# Fitting a nanobody to the helical face of PrtN

A phenylalanine flanked by two arginines stands out on a helix of the pyocin activator protein PrtN from an unclassified Bradyrhizobium: an oily ring in highly charged surroundings. This protein, possibly represented here by a single domain, was the target for a nanobody.

Target sequence: MLTGDCMTMLDLRQHYSSGGKPASRSFIYALEAQGELPPSVLLGGKRVWSRHAVLERDAARFRKAEERAVSSGKAA

Starting nanobody: EVQLVESGGGLVQAGGSLRLFCAASGFTISNKWMAWLRQAPGKRREWVALIMGDDFTDYADSVKDRFTISRDNAKNTVSLQMNSLKPEDTAIYFCARLGLSGVDLWGQGTQVTVSS

Folding the sequences together gives this model.
């Protein structure tokens, strides 16, 4: 497994940063509980996520959010 | 201050090609989800293409293999190369920046008209 294709918890928190601050661990766990993150794997005992899979889940979430905004009227 | 400006739209014959550009100002695009959407007359707005980072892209099935989204971080622009255009591609094309839960910045749009 190529390490450049993986994200740690710290990488995920930075990836979902808002207002210049990393996302909380609670936010990441909430995404995981909602199925918005791919399954993690252990690499040398450390929990990591596939970067490509994370991005695929982000893209799917964006598409669903836009579809809902259009269906309920005007996008805001 | 913060805005997206599309350009490159116009009239083109079916089978032709067109390249759209989106210039971002007030923020850098290098670490942002960017997208193109389109809205045809009388139809709902739909996703066309998404891009994040240097090489992650995704496309609507209706444009896959015909359209290519790309970014130029040095010029702070996003582009959409549209090949093999069909009359069904006629629409206003919008550049967008995506936030955590949807579009958080819209361009004003550029018209693309494909004649048969």
């Amino acid at each position: 497994m190529l390490t450049g294709d993986c994200m740690t918890m710290l990488d995920l928190r930075q990836h979902y940063s808002s207002g210049g601050k990393p996302a909380s661990r609670s936010f990441i766990y909430a995404l995981e509980a909602q199925g918005e993150l791919p399954p993690s794997v252990l690499l040398g005992g450390k929990r990591v996520w596939s970067r490509h899979a994370v991005l695929e889940r982000d893209a799917a979430r964006f598409r669903k959010a836009e579809e809902r905004a259009v269906s309920s009227g005007k996008a805001a | 201050e913060v805005q997206l400006v599309e350009s490159g739209g116009g009239l083109v014959q079916a089978g032709g090609s067109l390249r759209l550009f989106c210039a971002a100002s007030g923020f850098t695009i290098s670490n942002k989800w960017m997208a193109w959407l389109r809205q045809a007359p009388g139809k709902r707005r739909e996703w066309v293409a998404l891009i994040m980072g240097d090489d992650f892209t995704d496309y609507a099935d209706s444009v896959k293999d015909r359209f290519t989204i790309s970014r130029d971080n040095a010029k702070n622009t996003v582009s959409l190369q549209m090949n093999s255009l069909k009359p069904e591609d006629t629409a206003i094309y919008f550049c967008a920046r995506l936030g955590l839960s949807g579009v958080d910045l819209w361009g004003q749009g550029t018209q693309v008209t494909v004649s048969s």

Nothing was measured at the bench; every structure and every change in binding was a model's prediction. Each variant was built on the baseline, meaning the best design up to that point. Residues are numbered sequentially along each chain, not by an antibody scheme, and CDR1, CDR2 and CDR3 are the nanobody's variable loops.

## D54->Y + L100->I

Combining D54->Y in CDR2 with L100->I in CDR3 made the nanobody less likely to bind, by the model. Neither the starting design nor this variant could be placed reliably on the target, so no contacts explained the decline. The starting design remained the baseline.

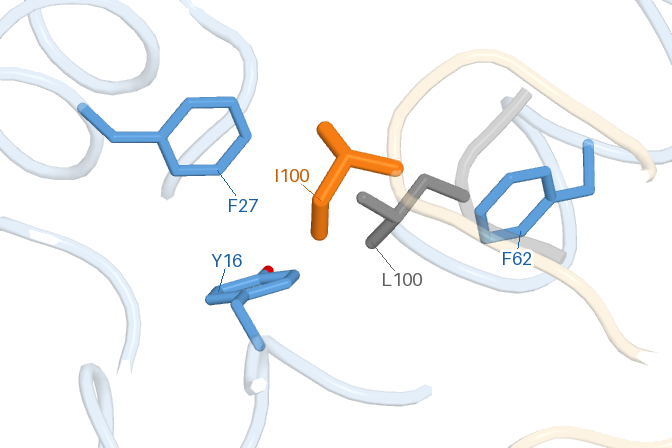
L100->I is shown near target Y16, F27 and F62, with the old side chain gray, the new one orange and target residues blue. In every panel, a dashed line is a polar contact in that particular model; the discussion ignores those that don't recur across predictions.

## L100->F

With L100->F alone, the model judged binding far more likely. The previously uncertain complex settled into a defined arrangement, in which binder F100 lay against target Y16, F27, L31 and R61 and its backbone hydrogen-bonded to R61. Those residues offer aromatic rings and hydrocarbon surfaces, and a flat phenyl ring probably filled the space among them better than leucine could. This variant became the baseline.

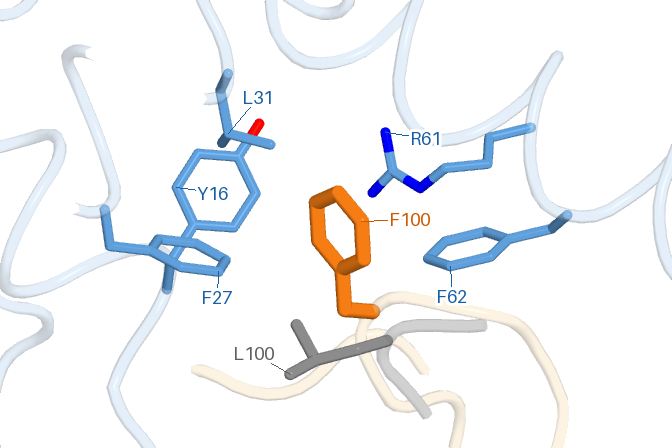
L100->F is shown with target Y16, F27, L31, R61 and F62.

## D54->Y + S101->R

The pair D54->Y + S101->R raised the predicted likelihood of binding. Binder D54 had lacked a stable partner, whereas Y54 reached target M7, R51 and L55, whose long side chains suit an aromatic ring. CDR3 position 101 only grazed target A65, before and after.

The nanobody also shifted. Its W33 left target L55 and F62, gave up a hydrogen bond to target D58 and moved onto H15 and Y16, while binder M52 gained contact with target D58. Tyrosine seemed the likelier contributor, though neither mutation was tested alone. Both were carried forward.

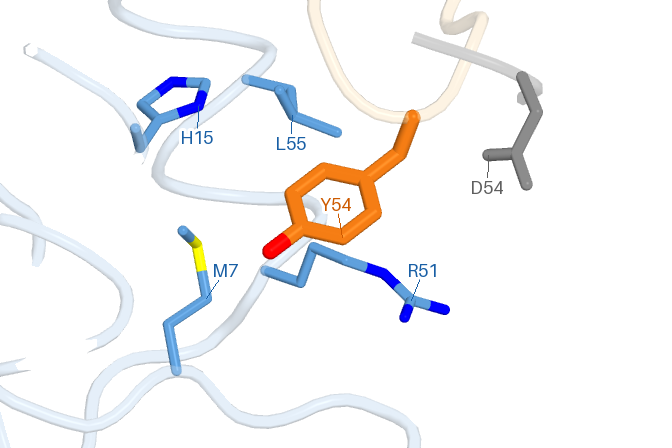
D54->Y is shown with target M7, H15, R51 and L55, with the old binder laid onto the new pose.

## L50->Y + G102->S

Binding became far less likely in the model after L50->Y + G102->S. In CDR2, L50 had rested on target A59 and F62, while G102 in CDR3 had brushed target F62 and A65. The variant had no reliable placement. Both mutations added bulk near the same target ring, so crowding was a plausible cause, and both were dropped.

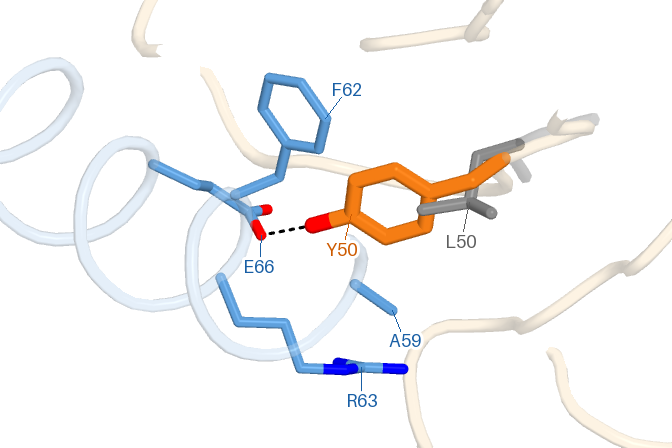
L50->Y is shown with target A59, F62, R63 and E66.

## L50->I + Y54->I

The variant carrying L50->I + Y54->I was far less likely to bind, by the model, and was set aside. Binder I50 kept target A59 but lost F62, and I54 held none of the tyrosine's contacts with target M7, R51 and L55. The pose moved, returning binder W33 from target H15 and Y16 to L55 and F62. Isoleucine is hydrophobic but branches close to the backbone, so it may have lacked the necessary shape or reach at either position.

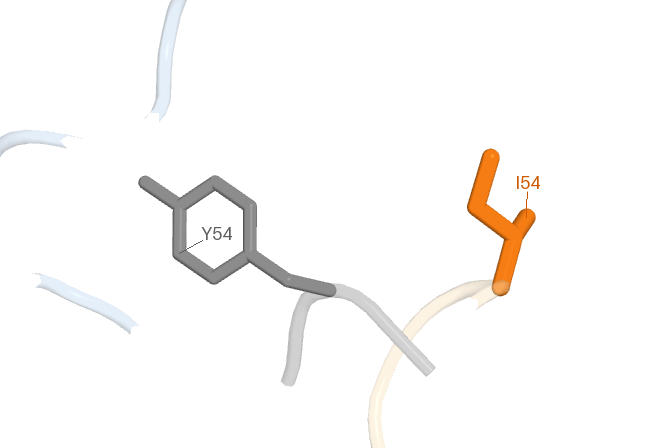
Y54->I is shown with the old binder laid onto the new pose and no target residue close enough to draw.

## L98->F

On its own, L98->F in CDR3 sharply lowered the modelled likelihood of binding. Both side chains touched target F62, and the differences appeared elsewhere. Binder M52 gained target L55 and binder F100 gained target E36, but binder Y54 and F56 lost target L55 and E56, respectively. The larger ring may have disturbed how this version of CDR2 sat on the helix. The baseline stayed as it was.

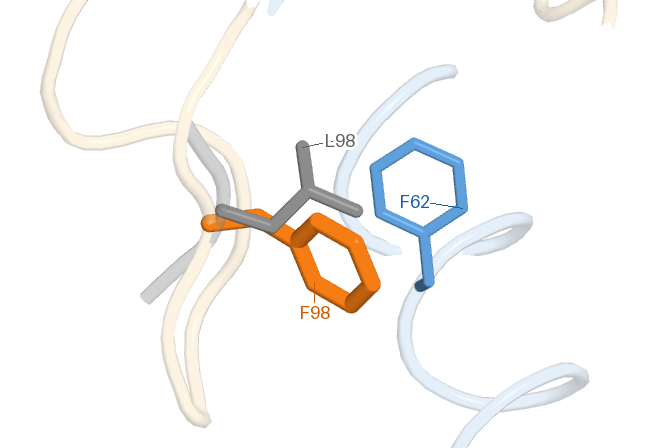
L98->F is shown beside target F62.

## G53->P

Introducing G53->P into CDR2 left the nanobody far less likely to bind, according to the model. Glycine had made only glancing contact with target H15 and L55, yet with proline no dependable complex emerged. Proline restricts the backbone much more than glycine does, and the loop, with its neighbouring side chains as they then were, perhaps could not adjust. The variant was discarded.

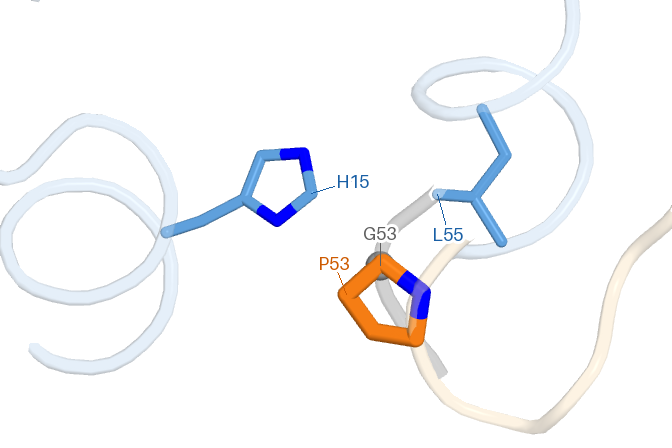
G53->P is shown with target H15 and L55.

## M52->L + G53->P

Together, M52->L + G53->P made binding more likely by the model, and both entered the baseline. Binder M52 had leaned on target D58, whereas L52 met the nonpolar L55 and A59. Binder P53 settled against target H15, and binder F56 added target A59.

The same proline had just failed beside methionine, so its effect depended on position 52. Leucine may have seated the loop in a way that suited a stiffer backbone, although its value without proline was not tested.

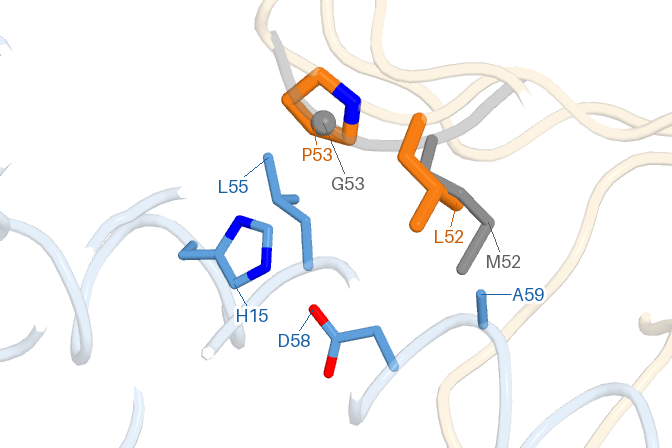
M52->L + G53->P is shown with target H15, L55, D58 and A59.

## F100->I

The model rated F100->I far less likely to bind. Binder I100 retained target F27 but lost Y16, L31 and R61, including the backbone hydrogen bond, and binder F56 slipped off target A59. A short, branched side chain apparently could not span the patch that the ring had covered. Phenylalanine stayed.

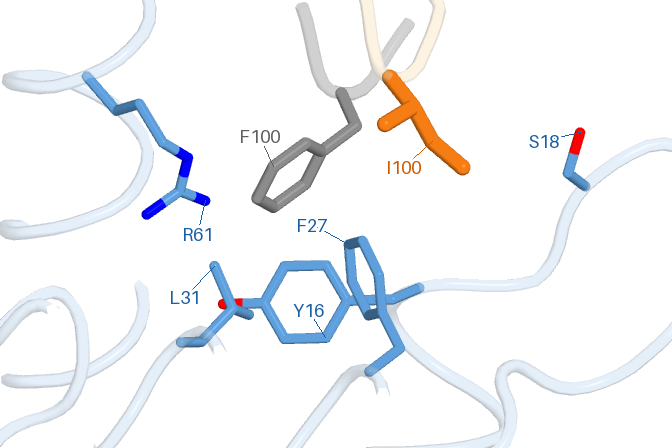
F100->I is shown with target Y16, S18, F27, L31 and R61.

## W33->Y + D58->Q + G102->L

A large fall in the predicted likelihood of binding followed W33->Y + D58->Q + G102->L. In CDR1, Y33 kept tryptophan's contacts with target H15 and D58 and added hydrogen bonds to both, but lost Y16. The binder's own D58, in CDR2, had formed a salt bridge with target R63; neutral Q58 instead hydrogen-bonded to target E56 and R63. Binder L102 found no lasting partner.

Binder Y54 gained a hydrogen bond to target R51, but binder W47, P53 and Y54 lost target F62, H15 and L55, respectively. New hydrogen bonds apparently did not repay the lost packing and charge pairing. No single mutation could be blamed, and none was kept.

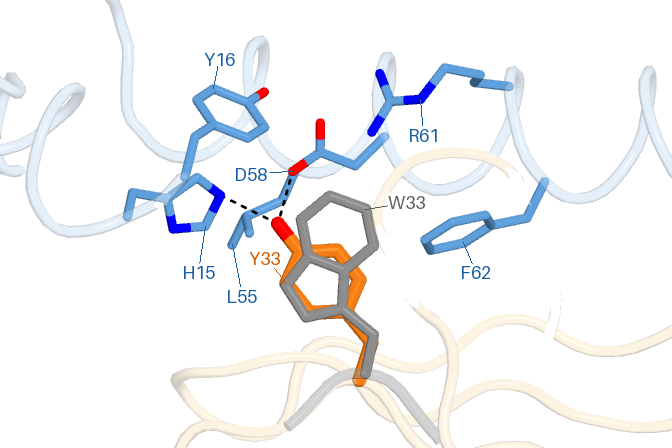
W33->Y is shown with target H15, Y16, L55, D58, R61 and F62.

## S30->R + F100->I

Pairing S30->R with F100->I made binding far less likely in the prediction. CDR1 position 30 had no consistent target contact with either side chain. Binder I100 again held only target F27, giving up Y16, L31 and R61. Since F100->I had caused a large decline alone, it probably accounted for this one too. The baseline was unchanged.

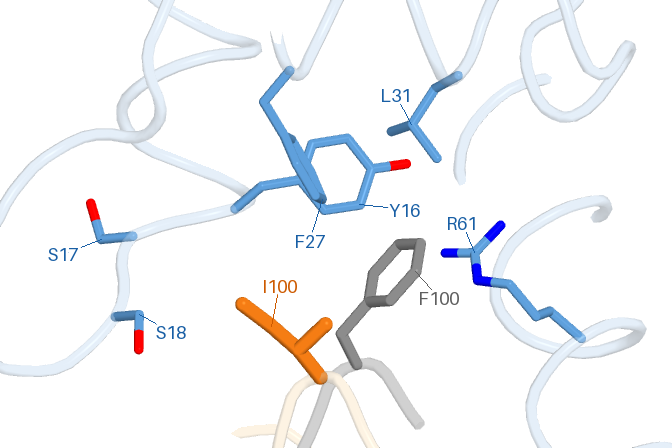
F100->I is shown with target Y16, S17, S18, F27, L31 and R61.

## A35->F + F56->K

With A35->F + F56->K, the nanobody was far less likely to bind, by the model, and could no longer be positioned with confidence. Binder A35 in CDR1 had just reached target F62, while F56 in CDR2 had covered target H52, L55, E56 and A59. A ring at 35 may have been too large, and lysine at 56, despite the nearby glutamate, may have been a poor substitute for a broad aromatic face. Neither was retained.

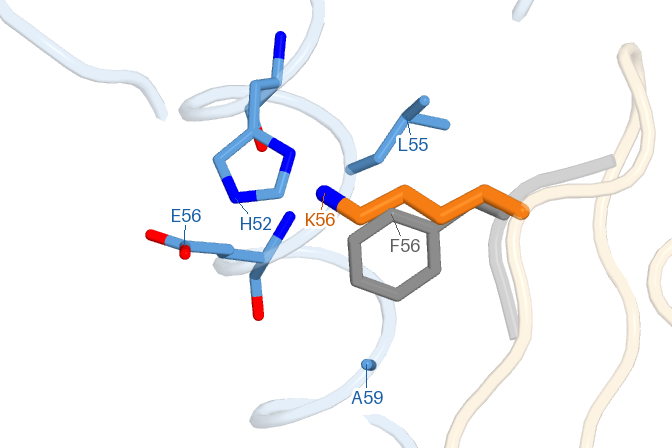
F56->K is shown with target H52, L55, E56 and A59, with the variant laid onto the earlier design's pose.

## F100->W

F100->W reduced the computed likelihood of binding. Tryptophan preserved contact with target Y16, L31 and R61 but lost F27 and the backbone hydrogen bond, and binder F56 lost target A59. The penalty was milder than with isoleucine, suggesting that this patch preferred an aromatic ring and that phenylalanine was closer to its size. F100 remained in the baseline.

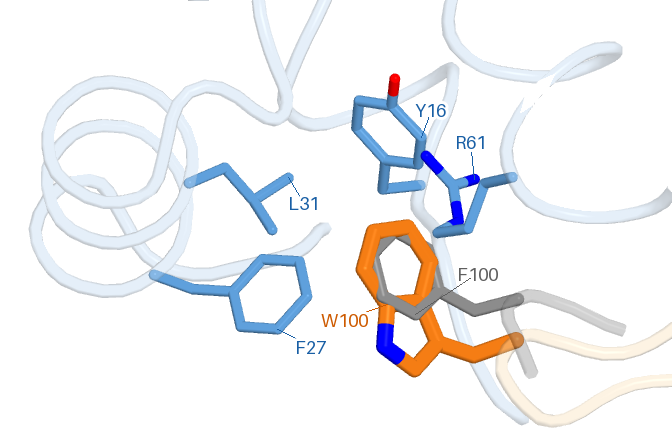
F100->W is shown with target Y16, F27, L31 and R61.

## L98->F + G99->D + V103->I

The CDR3 combination L98->F + G99->D + V103->I was more likely to bind, by the model, and became the baseline. Binder F98 kept leucine's contact with target F62, and D99, like glycine before it, had no steady partner. Where V103 had skimmed target F62 and E66, I103 pressed against F62, as binder A35 now did too. Binder R45 lost target A75, and F100 lost its backbone hydrogen bond to target R61.

Closer packing around F62 may have outweighed those losses. However, L98->F alone had been very unfavorable on an earlier baseline, so either its companions or the intervening CDR2 mutations could have changed or offset its effect.

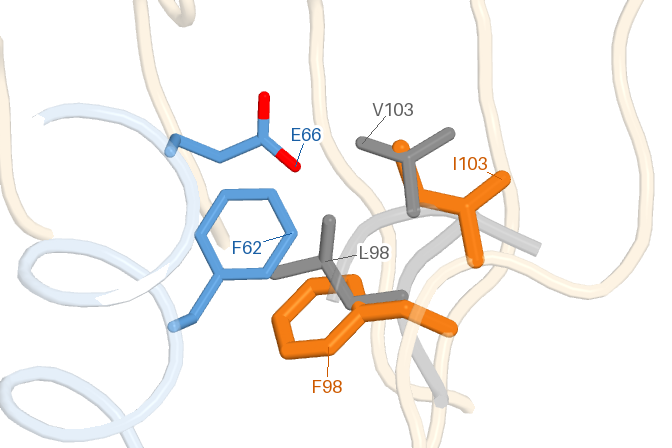
V103->I + L98->F is shown with target F62 and E66.

## L50->Y + F98->P

Predicted binding became far less likely with L50->Y + F98->P, and the pair was rejected. Binder L50 had touched target A59 and F62, and F98 had also rested on F62; afterward, no trustworthy arrangement was found. Both variants containing Y50 thus lost their placement, consistent with limited room there. Each carried another mutation, however, and here proline could have distorted CDR3.

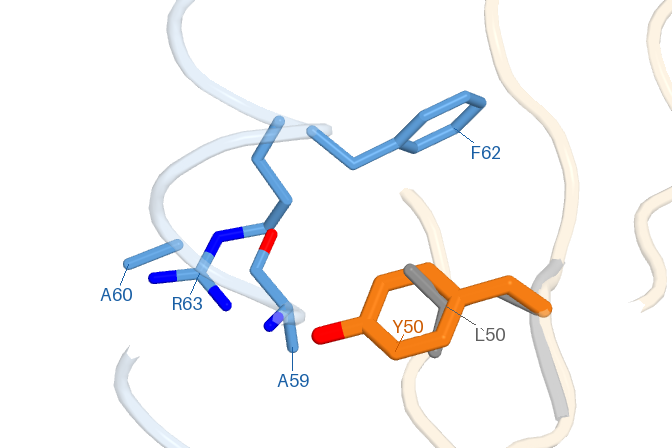
L50->Y is shown with target A59, A60, F62 and R63, with the variant laid onto the earlier design's pose.

## W33->H + A35->G

The CDR1 mutations W33->H + A35->G made binding much less likely by the model. Binder H33 kept target H15 and picked up F62 but lost Y16 and D58, while G35 lost alanine's contact with target F62. The pose shifted, restoring the backbone hydrogen bond from binder F100 but separating binder W47 from target F62 and binder F56 from target A59. Shrinking both side chains probably removed support for the wider interface. Neither was adopted.

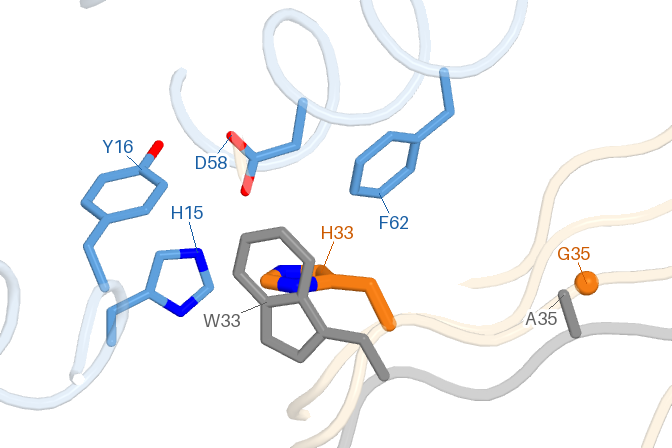
W33->H + A35->G is shown with target H15, Y16, D58 and F62.

## F56->Y + R101->K

After F56->Y + R101->K, the model found binding about as likely as before. Binder Y56 covered target H52, L55, E56 and A59 just as phenylalanine had, suggesting that the ring mattered and the hydroxyl added little. Neither arginine nor lysine at binder position 101 engaged the target steadily. The baseline was kept.

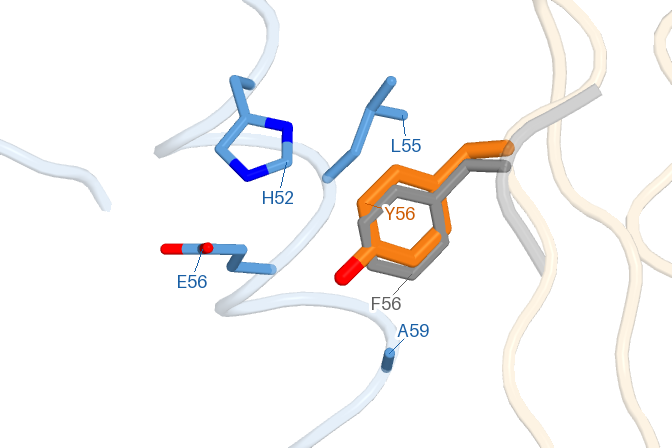
F56->Y is shown with target H52, L55, E56 and A59.

## L50->M

L50->M left the predicted likelihood of binding essentially unchanged. Methionine lay against target A59 and F62, as leucine had, and its flexible, similarly sized side chain presumably fitted the same space. Leucine stayed.

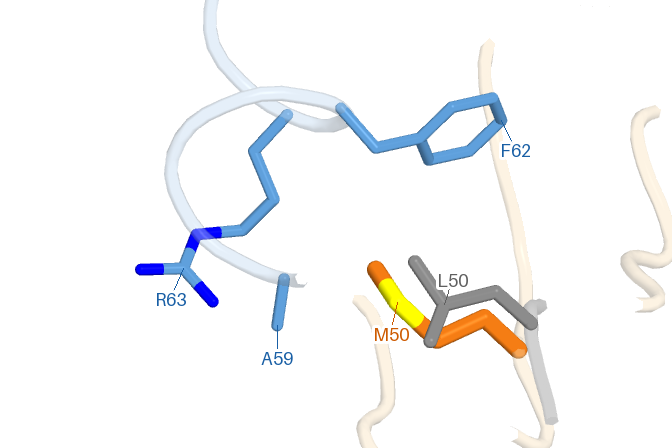
L50->M is shown with target A59, F62 and R63.

## The resulting design

The best design overall was the one produced by L98->F + G99->D + V103->I. Relative to the start, it carried M52->L + G53->P + D54->Y + L98->F + G99->D + L100->F + S101->R + V103->I. By the model, it was far more likely to bind than the starting nanobody, and its interface was confidently predicted.

Final sequence: EVQLVESGGGLVQAGGSLRLFCAASGFTISNKWMAWLRQAPGKRREWVALILPYDFTDYADSVKDRFTISRDNAKNTVSLQMNSLKPEDTAIYFCARFDFRGIDLWGQGTQVTVSS

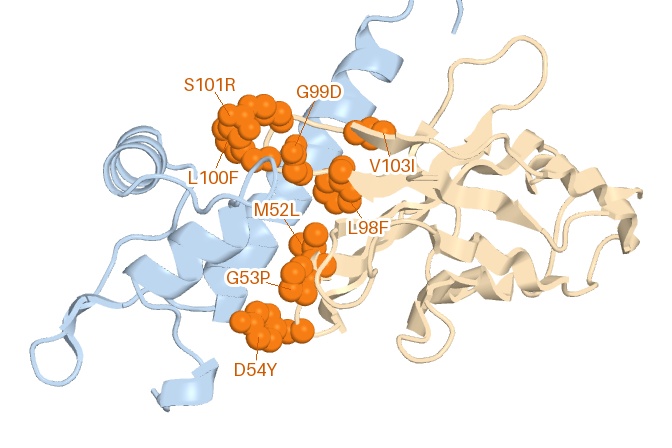
The whole final complex is shown with the target pale blue, the binder pale orange and side chains that differ from the start as orange spheres.

## What this target wants from a binder

The predictions most clearly favored phenylalanine at binder position 100, against target Y16, F27, L31 and R61. Leucine, isoleucine and tryptophan all fared worse. They also favored a hydrophobic enclosure for target F62, supplied by binder A35, framework W47, L50, F98 and I103, with methionine an acceptable alternative at 50.

In CDR2, the favored arrangement paired L52 with P53 and laid aromatic rings along the target helix: tyrosine at 54, and phenylalanine or tyrosine at 56. Binder W33 spanned target H15, Y16 and D58, binder D58 paired with target R63, and framework R44 rested on target V70 and G73. None of these last roles was tested in isolation.

The predictions argued against proline at binder position 53 beside M52, and against assuming that F98 would help outside its final context. With less certainty, because the mutations came in groups, they disfavored rings at 35 or 50, isoleucine at 50, larger residues at 102, smaller ones at 33, a neutral residue at 58 and nonaromatic replacements at 54 or 56. Overall, they favored snug nonpolar packing over extra hydrogen bonds gained at its expense.